# A minibinder against a FUR family transcriptional regulator

A glutamate projects from a helix of the target, a bacterial FUR family transcriptional regulator, into a cluster of the binder's aromatic side chains. The binder is a 66-residue miniprotein whose two helices are joined by an acidic loop. All structures and binding outcomes here are computed predictions, not measurements.

Target sequence: MKLDKIEMEHRVENFIMQCRELRIKVTPQRIAIYKELSSTGEHPSAEIIYKKIKKYYPNISLTTIYRTLETFEKLGIISVANILHDAARYDANLNPHHHLVCVVCKRVEDFYDDSLSNLTIPEESLDNYKVLGYSIQLNGICKECQKKKS

Starting binder: NEYERIKRQYRRIERAYWAYRRENDGDDDDDDGGESPAQQRRFFMYYRIYWNMRYRYEKARRRYFQ

Predicted starting complex, target first:
């Protein structure tokens, strides 16, 4: 779900501080890009972010979005959640979590469930492996893609 | 081995990509006003090569270190 106003303000403040420490310029466009990525539980591609940002900054180019997101990822401000061919999906949430992937439209969403996040993995089922952690990816068909098929 | 070959290829492409970015990015990319369609096509050509190779490298790495 979307972040509340106070949490979003804290994330933007942290983003600005990170930019200053890394000596990169803080601009209204960069704040807007970061806010858009931080406000969603989906892992949008650069093209999806571009479409949303262009509504507020009509002169922004697609290449600026791509370069900005790559710079953010290189500097550790955001991460790449998934690579689907030549399209990266980005994530401002650096903590591990689980994903829902639509096999039709390739959208990636965060998935949170207490029971699935606290699984007990029996060692005898894993034969000789020392488990260091896990993550769950559920592959399926999102509601919008289900509607298009029917 | 195949992982080591892919890793070397990825590192060469990675270095070329970021060298291209350093030479072709402006001081502040937010303003955008001068980038021609030819420059945009060139950027996406380099971008696709880099991300395709990065995907192949990450896939090879997962298989090698599983």
């Amino acid at each position: 779900m979307k972040l509340d106003k106070i949490e979003m303000e804290h994330r933007v403040e942290n983003f600005i501080m990170q930019c200053r420490e890394l000596r990169i310029k803080v601009t209204p466009q960069r704040i807007a890009i970061y806010k858009e990525l931080s406000s969603t539980g989906e892992h949008p591609s650069a093209e999806i972010i571009y479409k949303k940002i262009k509504k507020y900054y009509p002169n922004i180019s697609l290449t600026t979005i791509y370069r900005t997101l790559e710079t953010f990822e290189k500097l550790g401000i955001i991460s790449v959640a998934n690579i689907l061919h030549d399209a990266a999906r980005y994530d401002a949430n650096l903590n591990p979590h689980h994903h829902l992937v639509c096999v039709v439209c390739k959208r990636v969403e965060d998935f949170y469930d207490d029971s699935l996040s606290n699984l007990t993995i029996p060692e005898e089922s894993l034969d000789n492996y020392k488990v260091l952690g896990y993550s769950i990816q559920l592959n399926g068909i999102c509601k919008e893609c289900q509607k298009k098929k029917s | 081995n195949e992982y080591e070959r892919i890793k070397r290829q990825y590192r060469r492409i990675e270095r070329a990509y970021w060298a291209y970015r350093r030479e072709n990015d402006g001081d502040d990319d937010d303003d955008d006003g001068g980038e021609s369609p030819a420059q945009q096509r060139r950027f996406f050509m380099y971008y696709r090569i880099y991300w395709n190779m990065r995907y192949r490298y990450e896939k090879a790495r997962r298989r090698y270190f599983q």

That glutamate is E70, initially surrounded by binder Y17, W18, R21, Y47 and W51. Nearby, target R67 meets the acidic loop, while the binder's second helix runs from target L62 and Y66 across to V80 and I83. Every mutation is made in the binder, on the best design so far, called the template.

## 1. Position 18

Given W to Q at position 18, the binder is predicted to bind the target worse. The tryptophan, in the first helix, lies against target E70 and K74. Glutamine hydrogen bonds to K74 but gives up that packing, and binder R21 loses its hydrogen bonds to target T71 and the R67 backbone. A broad ring seems more useful here than a polar contact.

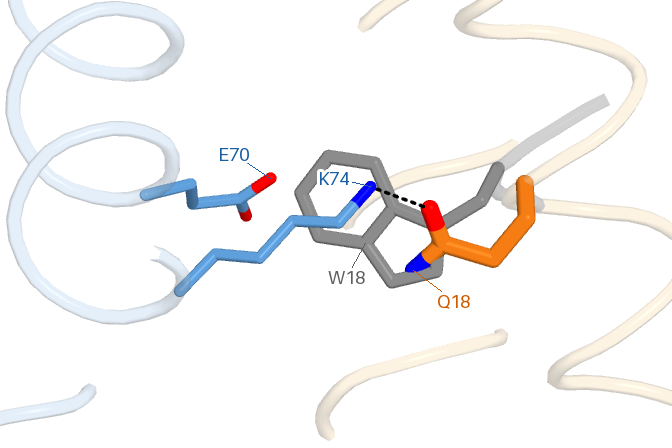
W to Q at position 18, with the old side chain gray, the new one orange, and target E70 and K74 blue. Here and below, any dashes link polar atoms that lie close in one sampled model; some don't hold up in repeat predictions, and the text doesn't count them.

## 2. Positions 21 and 25

Introduced together, R to K at position 21 and D to E at position 25 are predicted to impair binding severely. Binder R21 forms a salt bridge with target E70 and hydrogen bonds to T71 and the R67 backbone, while binder D25 pairs with R67. Although both charges are preserved, the variant cannot be placed reliably, suggesting that shape and reach also matter.

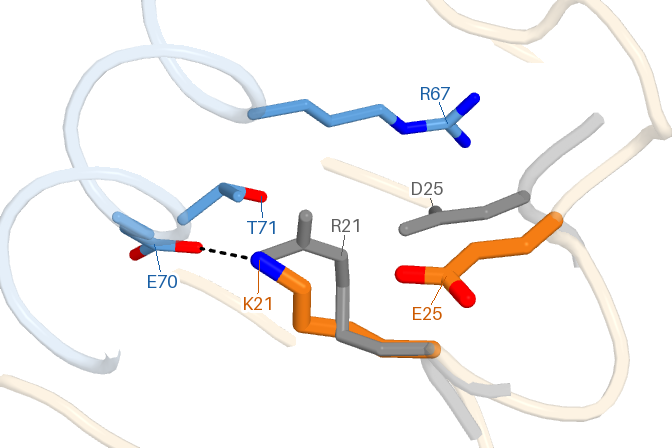
R to K at position 21 and D to E at position 25, with target R67, E70 and T71.

## 3. Positions 18 and 48

Relative to the template, W to F at position 18 with R to H at position 48 weakens the predicted association. The smaller ring reaches target K74 but not E70, and H48 only grazes target D86. Binder R21, Y47 and W51 also lose contacts. This fits a preference for tryptophan at 18, though the mutations are not separated.

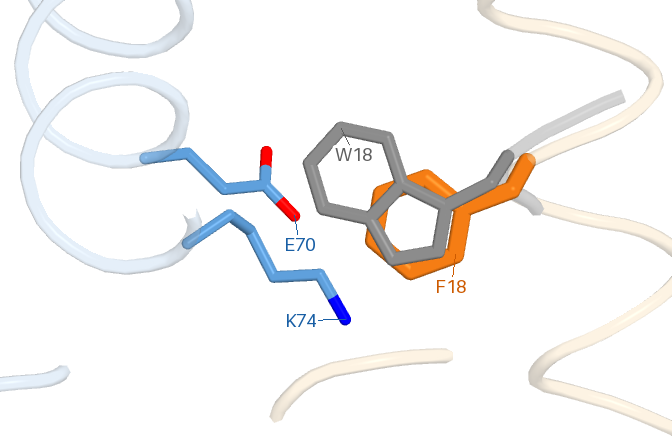
W to F at position 18, with target E70 and K74.

## 4. Positions 40 and 52

With Q to R at position 40 and N to H at position 52, the binder is predicted to bind better. Position 40 rests on target T63 either way. Where asparagine only brushes target H85 and D86, histidine packs against D86 and hydrogen bonds to it. Binder Y47 and W51 also gain packing on target A87 and D86, respectively. A snugger fit there may explain the pair's benefit, and both mutations enter the template.

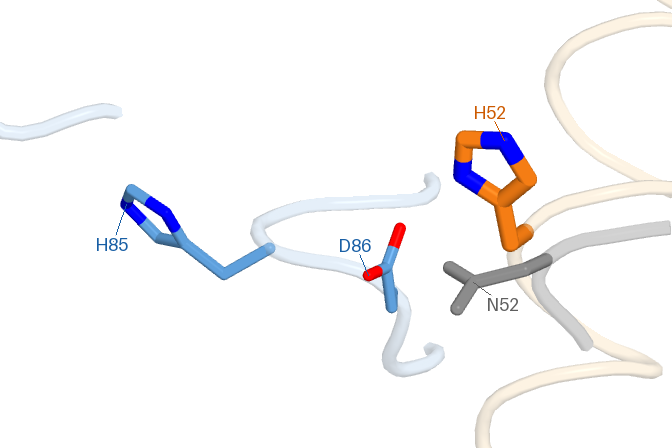
N to H at position 52, with target H85 and D86.

## 5. Positions 29 and 35

Introducing D to G at position 29 and E to D at position 35 impairs predicted binding. Glycine gives up a salt bridge to target R30. The shorter D35 keeps its polar contacts with target T63 and R67 but no longer packs against T63, and binder W51 loses its packing on target D86. Either mutation could be responsible.

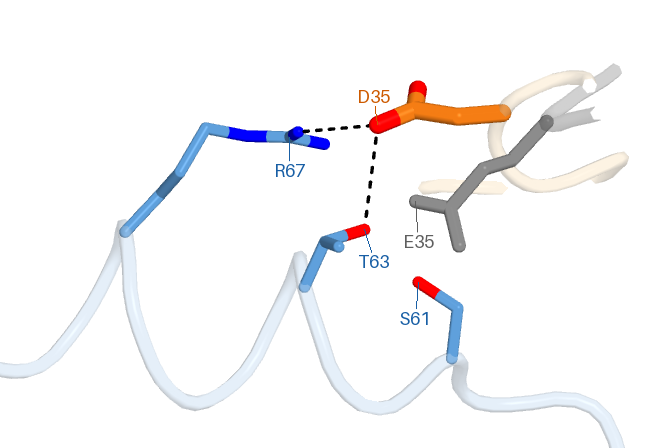
E to D at position 35, with target S61, T63 and R67.

## 6. Positions 43 and 54

Compared with the template, F to M at position 43 with R to L at position 54 greatly weakens the modelled association. Binder F43 lies across target T63, Y66 and R67, and binder R54 pairs with target E73 while leaning on I83. No dependable complex emerges, so the costs of losing the ring and the charge cannot be told apart.

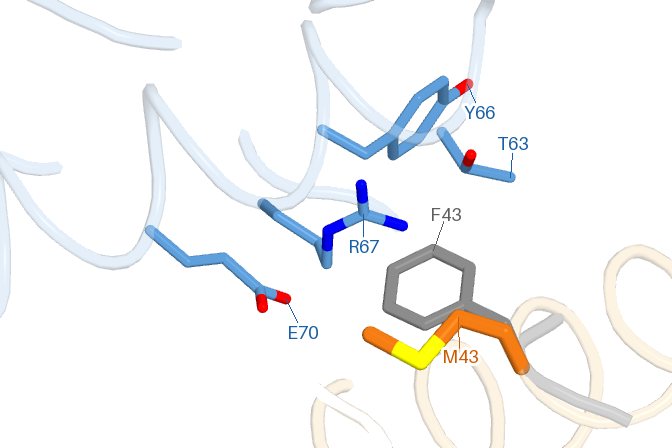
F to M at position 43, with the variant laid onto the earlier pose beside target T63, Y66, R67 and E70.

## 7. Positions 40 and 47

Given R to K at position 40 and Y to H at position 47, the binder is expected to bind better. K40 only skims target S61 and T63. H47 keeps tyrosine's packing on target Y66, gives up its contacts with A87 and the A88 backbone, and hydrogen bonds to E70 instead of packing against it. A compact polar ring plausibly suits that carboxylate, though its effect is not isolated. Both mutations are carried forward.

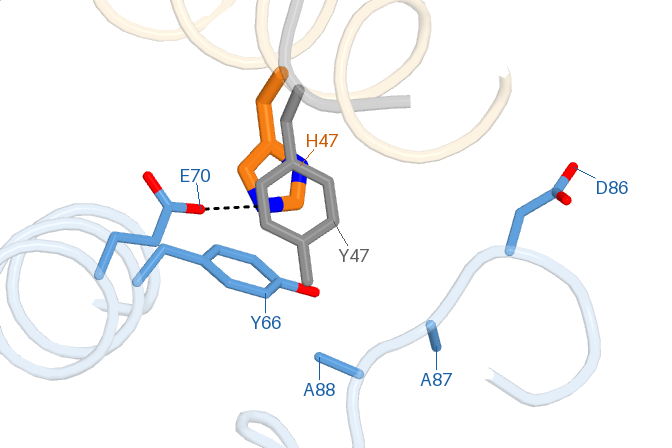
Y to H at position 47, with target Y66, E70, D86, A87 and A88.

## 8. Positions 29 and 59

In this binder, D to G at position 29 with K to Q at position 59 has essentially no effect on predicted binding. D29 now hardly reaches target R30, and neither residue at 59 holds a target contact, so there seems little to lose. Binder D32 sheds some packing without evident cost. The template stays.

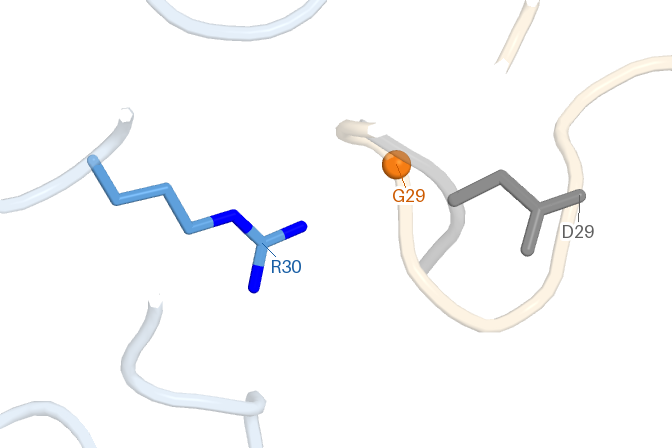
D to G at position 29, with target R30.

## 9. Positions 29 and 35

Against the current template, D to G at position 29 with E to D at position 35 leaves the computed association about the same. Either acid at 35 pairs with target R67. Unlike in trial 5, the template has no salt bridge at 29 or packing at 35 to forfeit, which may explain the different outcome. Neither mutation is kept.

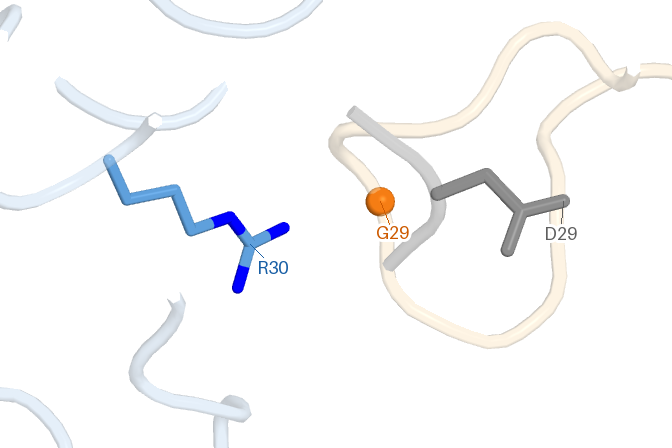
D to G at position 29 near target R30, with the old binder laid onto the new pose.

## 10. Positions 21 and 31

With R to Y at position 21 and D to S at position 31, the binder is predicted to bind far worse. No reliable bound arrangement is found. Binder D31 has no lasting target contact, whereas tyrosine cannot reproduce R21's salt bridge to target E70. Position 21 is the natural suspect, although this pair cannot prove it.

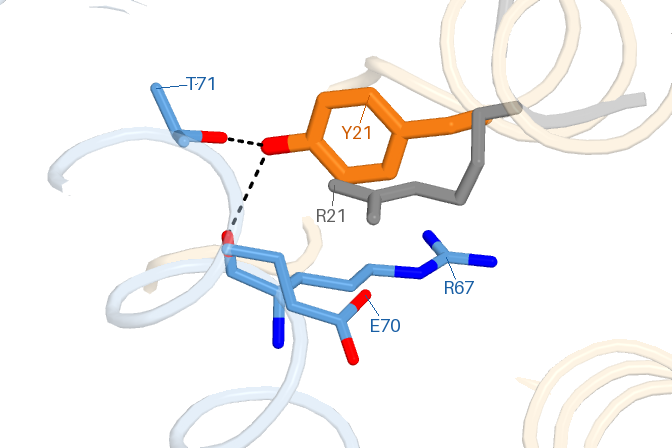
R to Y at position 21, with target R67, E70 and T71.

## 11. Position 29

Introduced alone, D to G at position 29 has no appreciable effect on predicted binding. Both residues merely graze target R30, and binder D32's lost contacts with target S61 carry no apparent penalty. The acid at 29 appears dispensable in this template, which remains unchanged.

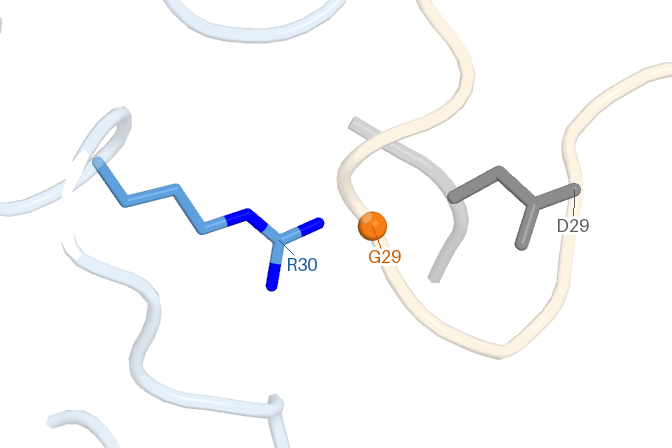
D to G at position 29, beside target R30.

## 12. Positions 25 and 29

Relative to the template, D to N at position 25 with D to E at position 29 weakens the expected association. Neutral N25 loses the salt bridge to target R67, and E29 makes only glancing contacts. Binder D30 gains a salt bridge to target R30, but apparently this does not compensate for less charge pairing at R67.

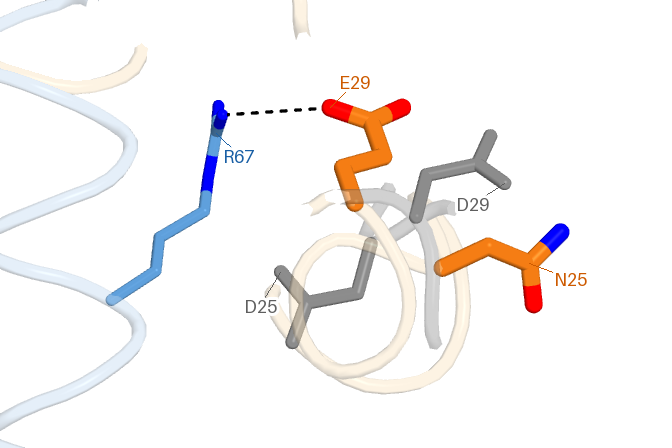
D to N at position 25 and D to E at position 29, with target R67.

## 13. Positions 47 and 52

Given H to Y at position 47 and H to N at position 52, the binder is expected to bind much worse. Y47 packs on target Y66 and E70 without the hydrogen bond to E70. N52 still hydrogen bonds to target D86 but loses the packing, and binder D32 loses contacts too. Reverting both histidines shows their joint value without ranking them.

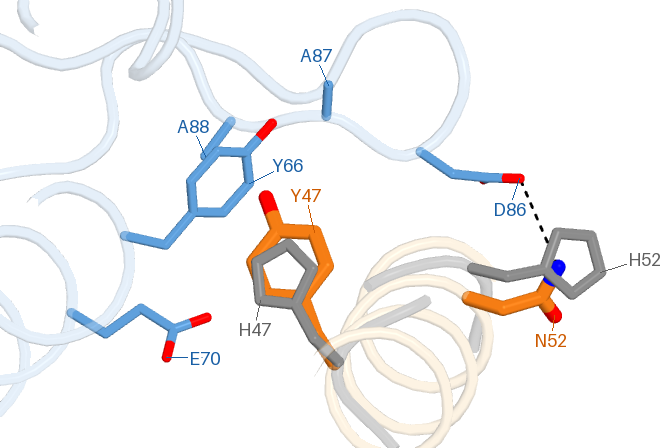
H to Y at position 47 and H to N at position 52, with target Y66, E70, D86, A87 and A88.

## 14. Position 32

Placed in the loop, D to W at position 32 leaves predicted binding about the same and is not kept. Aspartate packs along target N59, I60 and S61 and hydrogen bonds to I60, S61 and T64. Tryptophan instead rests on target Q29. The contacts alone do not explain why the exchange comes out even.

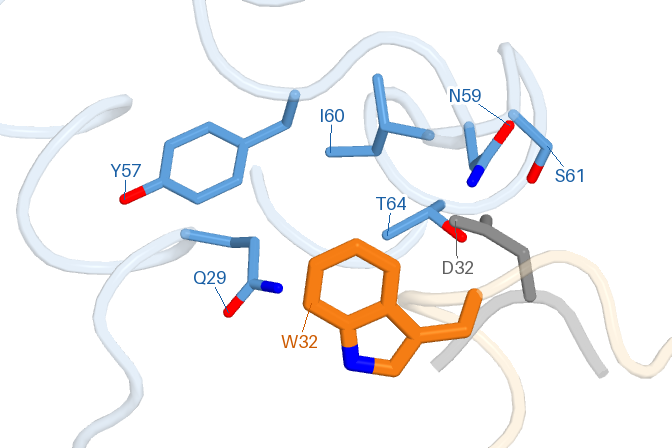
D to W at position 32, with target Q29, Y57, N59, I60, S61 and T64.

## 15. Positions 40 and 44

Compared with the template, K to R at position 40 with F to A at position 44 sharply weakens the modelled association. Either residue at 40 touches the target only lightly. F44 covers target L62, T63 and Y66, where alanine makes no lasting contact. Since an earlier template carries R40, lost hydrophobic packing is the likelier cause, though it is not tested alone.

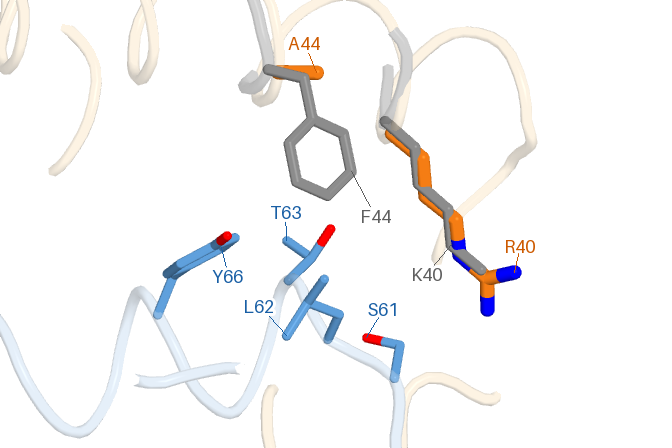
F to A at position 44 and K to R at position 40, with target S61, L62, T63 and Y66.

## 16. Position 26

With G to P at position 26, the binder is predicted to bind better. Glycine holds no target contact, whereas proline packs against target R67. Binder D29 gains a salt bridge to R67 and a hydrogen bond to target T64, while binder D32 loses contacts. Proline's restricted backbone may steer the loop into a more favorable shape. P26 joins the template.

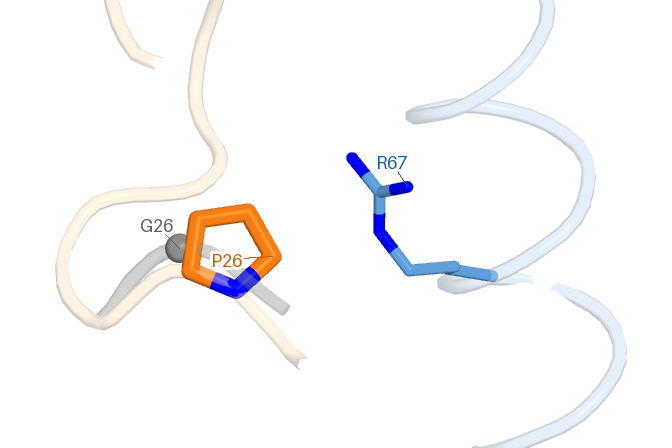
G to P at position 26, with target R67.

## 17. Position 21

Introduced alone, R to E at position 21 is predicted to impair binding drastically. The variant has no trustworthy placement on the target. Glutamate cannot donate arginine's hydrogen bonds to target T71 and the R67 backbone, and it would presumably repel E70. This time the loss belongs to position 21 alone.

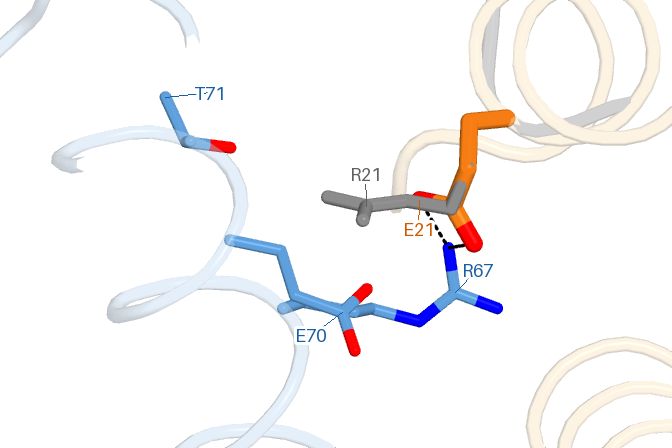
R to E at position 21, with target R67, E70 and T71.

## 18. Positions 44 and 51

Relative to the template, F to M at position 44 with W to Y at position 51 greatly weakens the computed association. M44 retains target T63 and Y66 but misses L62. Y51 picks up target D86 but loses V80 and the hydrogen bond to E70. The original rings seem to fit these surfaces better, though each one's share is unknown.

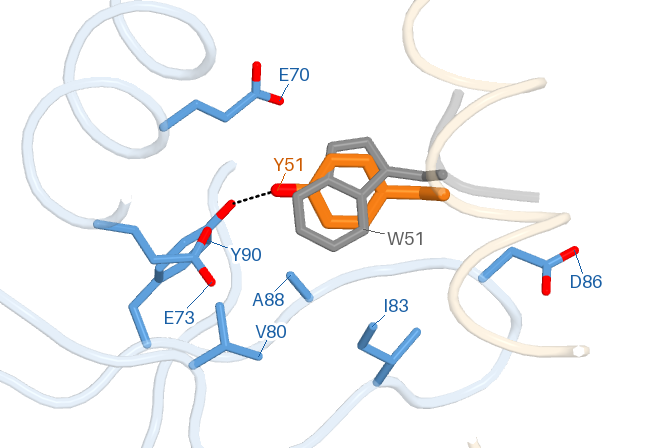
W to Y at position 51, with target E70, V80, I83, D86 and A88.

## 19. Positions 35 and 62

Given E to K at position 35 and R to N at position 62, the binder is expected to bind far worse. Binder position 62 holds no target contact either way. K35 loses glutamate's hydrogen bond to target T63 and salt bridge to R67. Binder P26 and D29 also let go of R67, although D25 engages it again. Repulsion between lysine and R67 plausibly rearranges the loop.

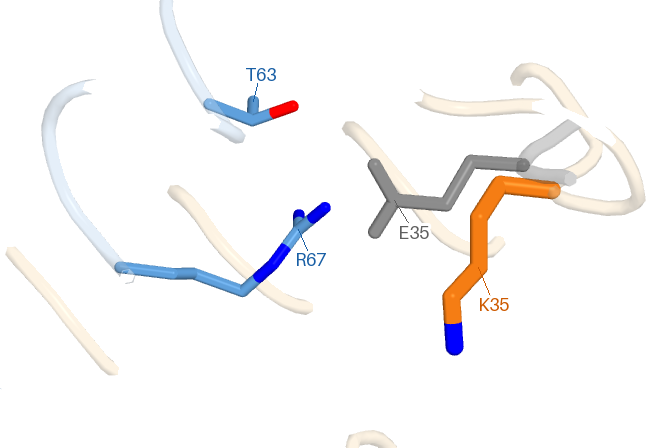
E to K at position 35, with target T63 and R67.

## What this target wants

The best design comes from trial 16 and is predicted to bind far better than the start, with a confidently modelled interface. Its new residues are P26, K40, H47 and H52.

Final binder: NEYERIKRQYRRIERAYWAYRRENDPDDDDDDGGESPAQKRRFFMYHRIYWHMRYRYEKARRRYFQ

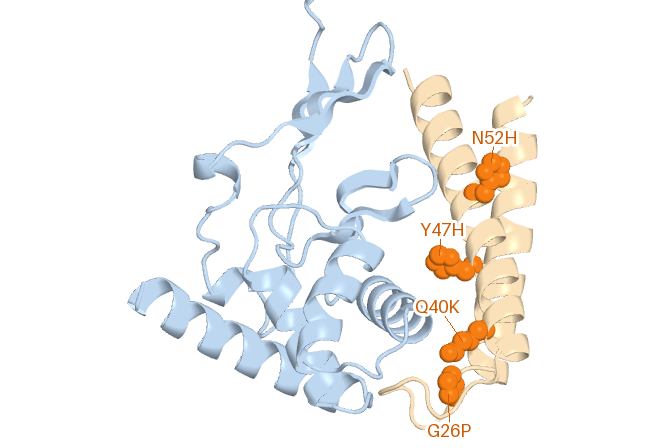
The final complex, with the target pale blue, the binder pale orange, and side chains that differ from the start as orange spheres.

The predictions favor a binder that surrounds target E70 with arginine at 21, tryptophans at 18 and 51, and a hydrogen-bonding histidine at 47. That histidine is supported jointly with another at 52, facing target D86. They also favor keeping phenylalanines at 43 and 44 over target T63 and Y66, and arginine at 54 beside target E73, although the evidence for these and for W51 comes from paired mutations.

Around target R67, the predictions favor an acidic loop, notably at 35, with proline at 26. Binder positions 29 and 32 tolerate some substitution, at least before that proline is present. The changes to avoid, by these predictions, are replacing R21 even with lysine, putting positive charge at 35, and shrinking or removing the rings at 18, 43, 44 and 51.